# Refining a nanobody against the leukemia inhibitory factor receptor

The surface covered by this nanobody was a stretch of β-strands and adjoining loops on a fibronectin type-III domain of the human leukemia inhibitory factor receptor. It mixed aromatic and aliphatic side chains with polar and charged ones.

Target sequence: PIVAPNFTVEDTSADSILVKWEDIPVEELRGFLRGYLFYFGKGERDTSKMRVLESGRSDIKVKNITDISQKTLRIADLQGKTSYHLVLRAYTDGGVGPEKSMYVVTKENS

Starting nanobody: DVQLVESGGGLVQAGGSLRLSCAASGFTFINYIMYWGRQAPGKGREWVSGIDPVSSYIAYASSVKGRFTISRDNAKNTLYLQMNNLKPEDTALYYCAKDGDTDSDEKYWGQGTQVTVSS

The predicted pose of the binder on its target:
Amino acid sequence: PIVAPNFTVEDTSADSILVKWEDIPVEELRGFLRGYLFYFGKGERDTSKMRVLESGRSDIKVKNITDISQKTLRIADLQGKTSYHLVLRAYTDGGVGPEKSMYVVTKENS
Amino acid sequence: DVQLVESGGGLVQAGGSLRLSCAASGFTFINYIMYWGRQAPGKGREWVSGIDPVSSYIAYASSVKGRFTISRDNAKNTLYLQMNNLKPEDTALYYCAKDGDTDSDEKYWGQGTQVTVSS
């Protein structure tokens, strides 16, 4: 793909984040869509770019979404009042597309 | 059950090369970040390299960058580490690891394969 999927945070709780993304228009896929990769991990408040596989980091996880009709994902078992870096990419038989990312803070435990 | 079986270790002279393999079973290999780690005698386990499900994000410890190459073959459920220009300080038991499923899960580690680099 030549563009990243657009995604938004639809809901946030103390231990979960719900995301929703849009289809990539067929003319921008540049191949046969095979799935989506959704990465998440605790993010510092700093301005450094997040690298999924930075040295010494063990808190970044990935969900490989091969059901191409799936457009939402709830990430569960998160820590409360914690900033997470979220990254989404699509991939085709021709390769992996660009990423879109954002930071989201989970709510306080009640 | 998750199984990670490392192979390809051995004795090699400094400057030489080895290719390690890790055969994975008991989980959907293409869904996970995979890692290599190592433990030298008298030292703690050290992270070496990691690779995401589609080989688009790859990272190395600074001590091995430029000499080691991680790769995966998702059709064969196998993780690789190509080690070039080996040094005596690379001597260690090398482990592959599967990432955990949740934020709090520990990595699952294999039993390891011994690499010994003679001077």

All structures and binding outcomes here were computed, and none was measured. Each round made one replacement in the parent, the best design up to that point. Numbering is sequential along each chain and follows no antibody scheme.

## Round 1: I30G

In the nanobody's CDR1, I30 hydrogen-bonded through its backbone to target N64. Predicted engagement of the target by the I30G variant persisted essentially unchanged, and the parent was kept. Glycine made the same bond, which suggested that the isoleucine side chain contributed little.

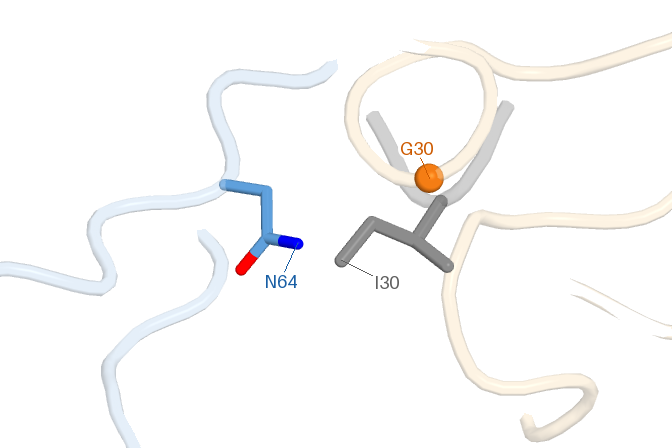
I30G is shown with the old residue in gray, the new one in orange and target N64 in blue. In every panel, a dashed line is a polar contact in that particular model; a bond that most other predictions lack is treated as absent in the text.

## Round 2: T102W

T102 in CDR3 rested against target D77. Swapped into the parent, T102W did not appreciably alter modelled binding and was set aside. Tryptophan reached target F40, V62, K63, L73 and I75, while binder S104 gained a backbone hydrogen bond to target K61. Broader contact alone was evidently no guarantee of improvement.

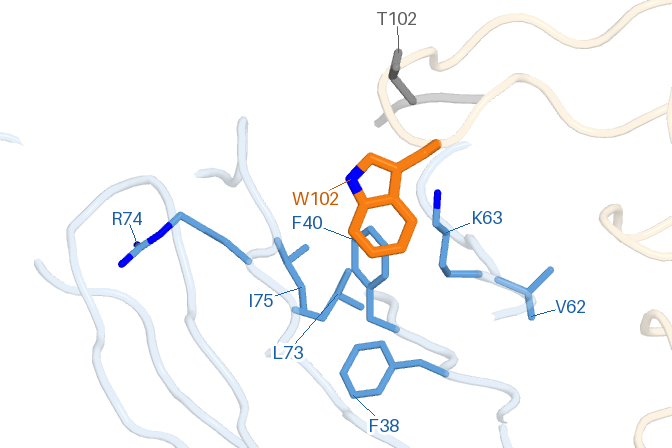
T102W is shown near target F40, V62, K63, L73 and I75, with the old binder overlaid on the new pose.

## Round 3: Y57K

Y57 in CDR2 lay against target Y39, V52, L53 and R89 and hydrogen-bonded to E99. The Y57K variant was predicted to bind about as well, so tyrosine stayed. Lysine touched target Y39 and M50 and formed a salt bridge with E99, and binder W47 met target E54. Repulsion from nearby target R89 may have offset these gains.

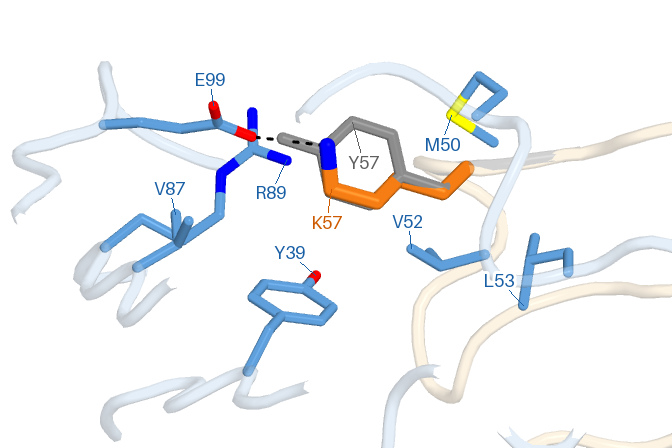
Y57K is shown among target Y39, M50, R89 and E99.

## Round 4: I51F

I51 in CDR2 only grazed target L53. Computed engagement by the I51F variant fell sharply, and it was discarded. The variant could not be placed reliably on the target, leaving no contacts to interpret. The larger ring may have disturbed the packing that supported CDR2.

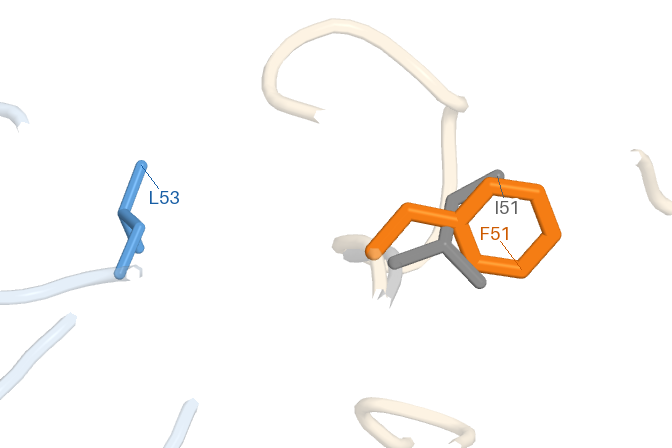
I51F is shown with target L53.

## Round 5: I33F

I33 in CDR1 sat against target L53, I60 and V62. Introducing I33F left predicted binding much the same, and isoleucine was retained. Phenylalanine contacted target Y39, I60, K61 and V62, and binder S56 gained a hydrogen bond to target Y39. This largely nonpolar patch seemed to accept either hydrophobic shape.

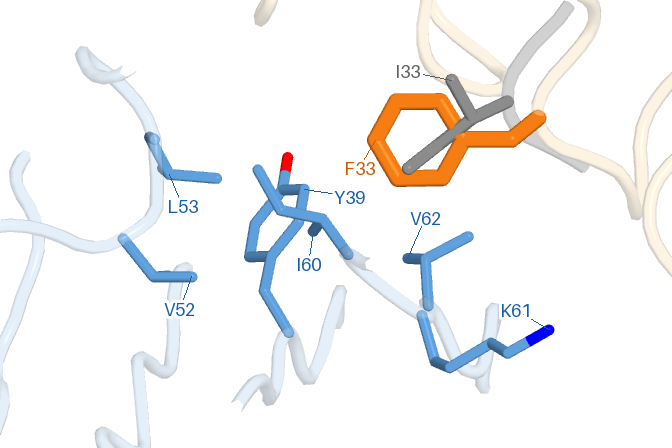
I33F is shown beside target Y39, L53, I60, K61 and V62.

## Round 6: D103I

D103 in CDR3 hydrogen-bonded to target Y84. The D103I variant was predicted to bind better and became the parent. Isoleucine gave up that bond but nestled against target F40, L78 and Y84, while binder I33 added contact with target K61. A nonpolar side chain probably suited this cluster better than a carboxylate, which is costly to strip of water.

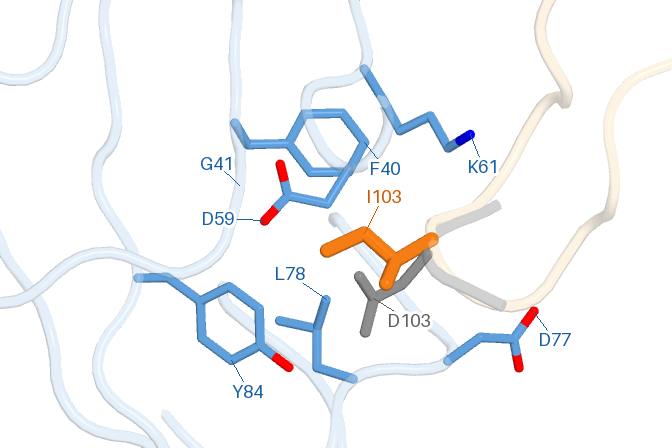
D103I is shown among target F40, L78 and Y84.

## Round 7: K107P

K107 in CDR3 hydrogen-bonded to the backbone of target S58 and lay near the like charge of target K61. Modelled engagement by the K107P variant held steady, and the parent stood. Proline made no lasting target contact, although binder I103 now touched target K61. Relief from repulsion may have balanced the lost bond.

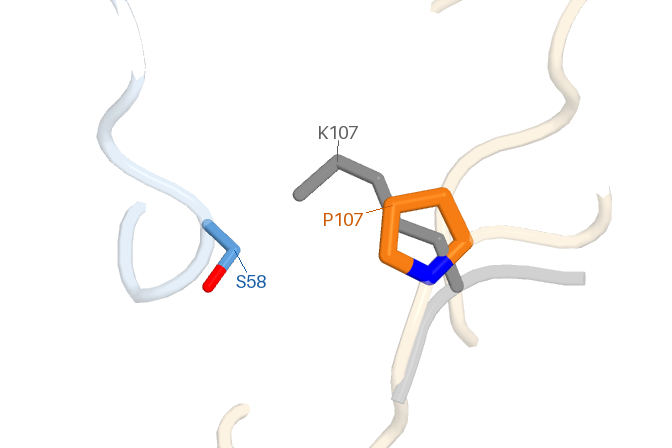
K107P is shown with target S58.

## Round 8: Y32I

Y32 in CDR1 made only marginal contact with target V62. Placed in the parent, Y32I impaired predicted binding and was dropped. Isoleucine had no consistent target contact, while binder I103 picked up target K61. These small shifts did not explain the loss, though the tyrosine ring may have helped support the binding loops.

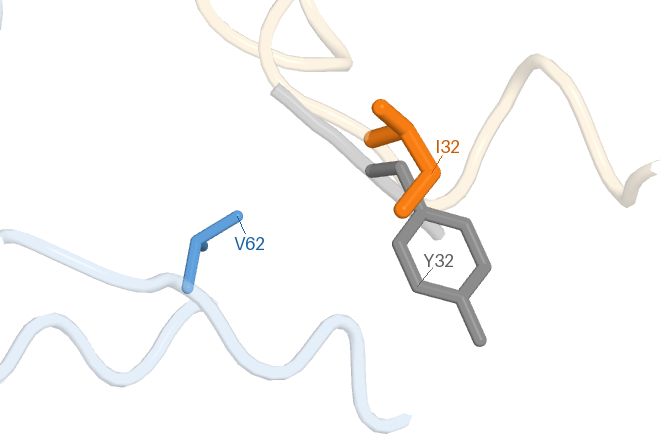
Y32I is shown with target V62.

## Round 9: T102S

Binder T102 still leaned on target D77. The T102S variant bound about as well in the model and was not adopted. Serine merely brushed target K61 and D77, so the packing supplied by threonine's methyl group appeared dispensable.

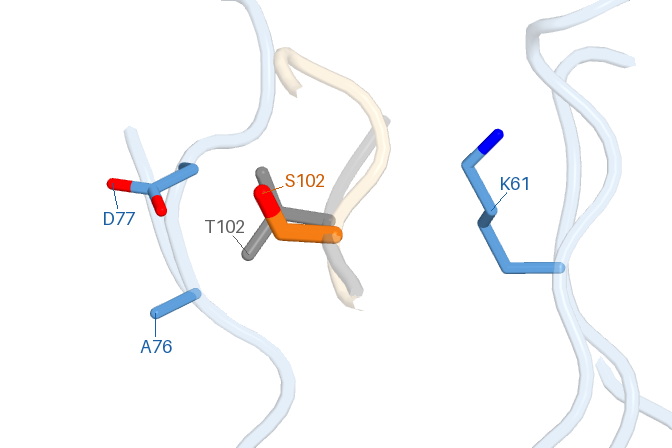
T102S is shown near target K61, A76 and D77.

## Round 10: T102D

The same threonine, next to target D77, was then replaced with aspartate. Predicted engagement by the T102D variant was largely unchanged, and threonine remained. Aspartate formed a salt bridge with target K63, which perhaps only repaid the cost of drawing the charges out of water.

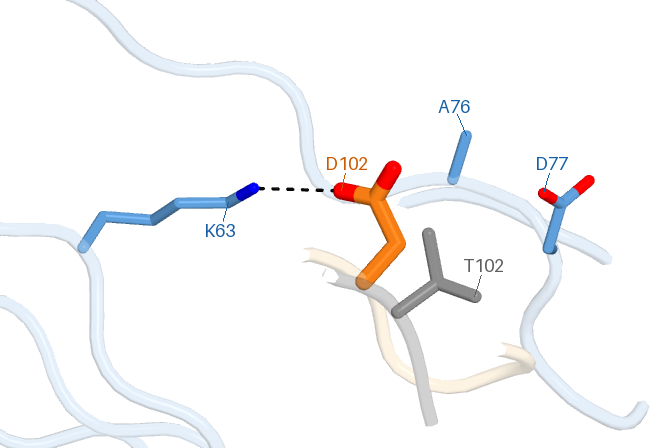
T102D is shown near target K63, A76 and D77.

## Round 11: D99N

D99 in CDR3 lay against target K61 and formed a salt bridge with it. Swapped into the parent, D99N boosted computed binding and was carried forward with D103I. Asparagine kept the packing and hydrogen-bonded to both target K61 and the backbone of target I60. Unlike a carboxylate, an amide can donate as well as accept hydrogen bonds, which likely made it a better match here.

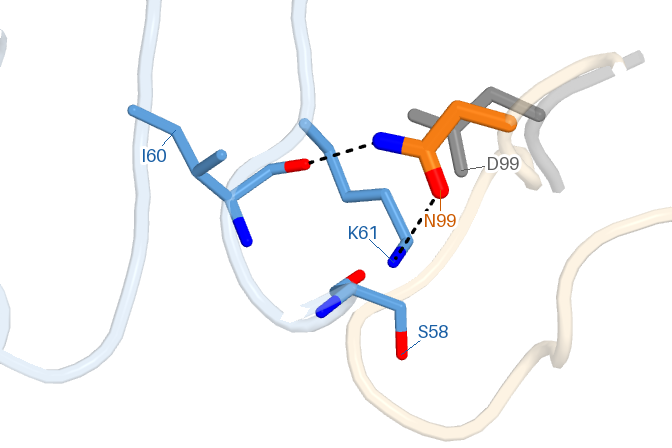
D99N is shown beside target S58, I60 and K61.

## Round 12: D52E

D52 in CDR2 touched target Y39 and hydrogen-bonded to it. The D52E variant was predicted to bind far worse and was rejected. Glutamate kept those interactions and reached target L53, but its neighbors rearranged. Binder V54 traded target V96 for Y91, binder S56 met target V96 but lost its hydrogen bond to R89, and binder I33 lost target I60. With the charge unchanged, the extra methylene probably pushed a close-fitting region out of alignment.

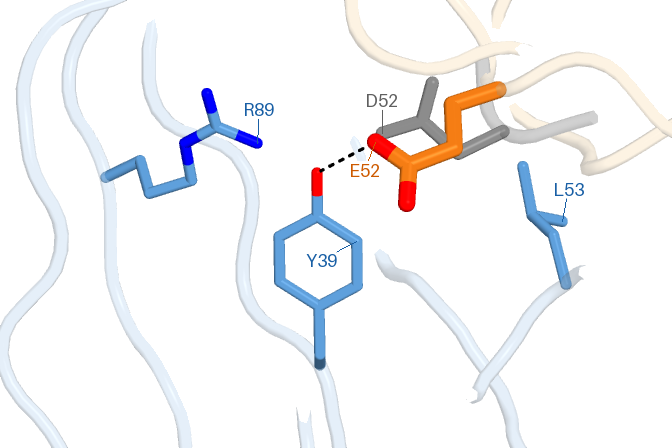
D52E is shown among target Y39, L53 and R89.

## Round 13: V54F

V54 in CDR2 contacted target L37 and V96. Modelled engagement by the V54F variant intensified, and it became the parent. Phenylalanine kept those partners and added target Y91. Fuller coverage of this hydrophobic patch apparently outweighed losing the backbone bond from binder I30 to target N64 and the contact of binder T102 with target D77.

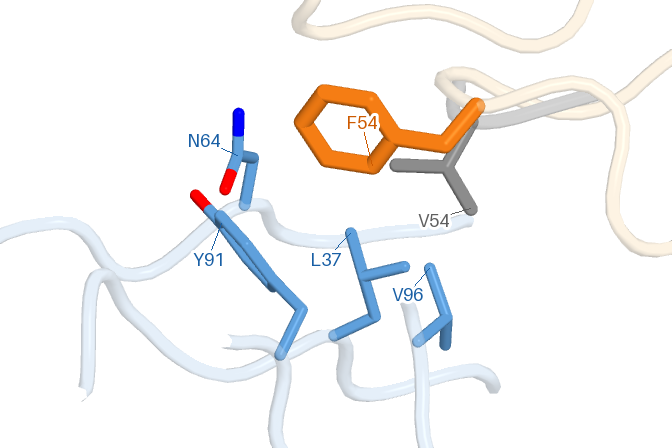
V54F is shown with target L37, N64, Y91 and V96.

## Round 14: Y57D

Binder Y57 still spanned target Y39, V52, L53 and R89 and bonded to E99. Introducing Y57D made little difference to predicted binding, so the parent was kept. Aspartate touched target L53 and formed a salt bridge with R51. Elsewhere, binder D52 gained a salt bridge with target R89, and binder I103 lost contact with target D59. The new charge pairs may have compensated for the missing ring.

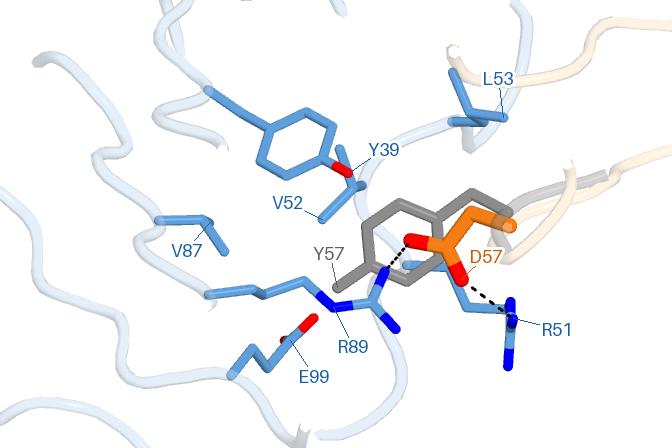
Y57D is shown among target Y39, R51, L53, R89 and E99.

## Round 15: G100Q

G100 in CDR3 scarcely reached target K61. The G100Q variant bound worse in the model and was discarded. Glutamine also only skimmed that lysine. Binder A59 gained contact with target E54, and binder S104 a backbone bond to target K61. However, binder N99 lost its hydrogen bond to that lysine, and binder N31 and I103 lost packing against target N64 and D59, respectively. Glycine may have permitted a loop shape that glutamine could not easily adopt.

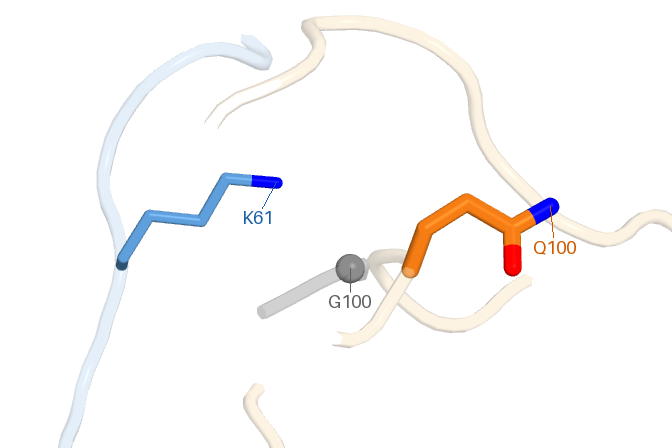
G100Q is shown with target K61.

## Round 16: I103W

Binder I103 sat against target F40, D59, L78 and Y84. Predicted engagement by the I103W variant waned steeply, and isoleucine stayed. Tryptophan kept those partners and added target G41 and K61, but binder D105 lost its backbone hydrogen bond to target K61. The bulky indole probably fitted only by displacing the loop.

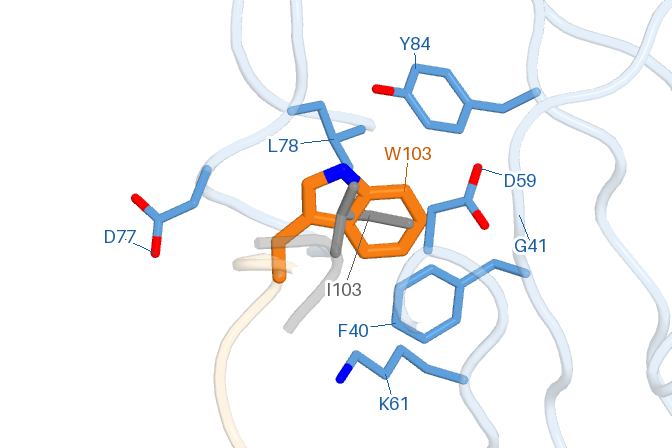
I103W is shown among target F40, G41, D59, K61, L78 and Y84.

## The final design

The best design was V54F/D99N/D103I. It was predicted to bind far better than the starting nanobody, and its interface was modelled with confidence.

Final nanobody: DVQLVESGGGLVQAGGSLRLSCAASGFTFINYIMYWGRQAPGKGREWVSGIDPFSSYIAYASSVKGRFTISRDNAKNTLYLQMNNLKPEDTALYYCAKNGDTISDEKYWGQGTQVTVSS

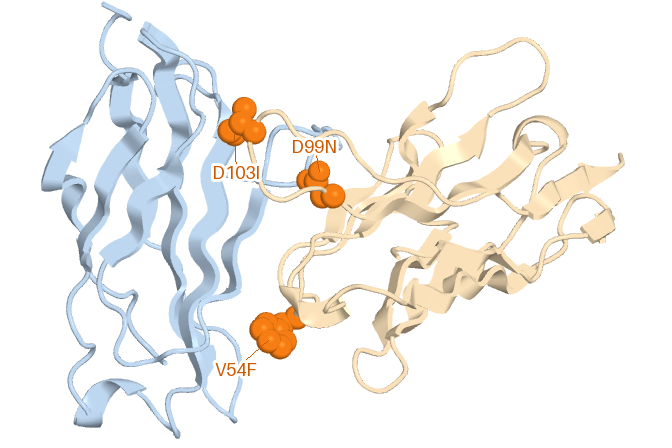
The final complex is shown with the target in pale blue, the binder in pale orange and the V54F/D99N/D103I side chains as orange spheres.

## What this target wants from a binder

The predictions favored hydrophobic side chains sized to their patches: phenylalanine at binder position 54 against target L37, Y91 and V96, and isoleucine at 103 against target F40, L78 and Y84. Among polar groups, they favored a neutral amide at 99 for target I60 and K61, and a short aspartate at 52 for target Y39.

Binder position 33 accepted either hydrophobic residue tested. Positions 30, 57, 102 and 107 tolerated their replacements without predicted gain, even when salt bridges formed.

The predictions argued against extra length or bulk at binder positions 52 and 103. They also favored keeping Y32, I51 and G100, which hardly met the target but may have held the contacting residues in place.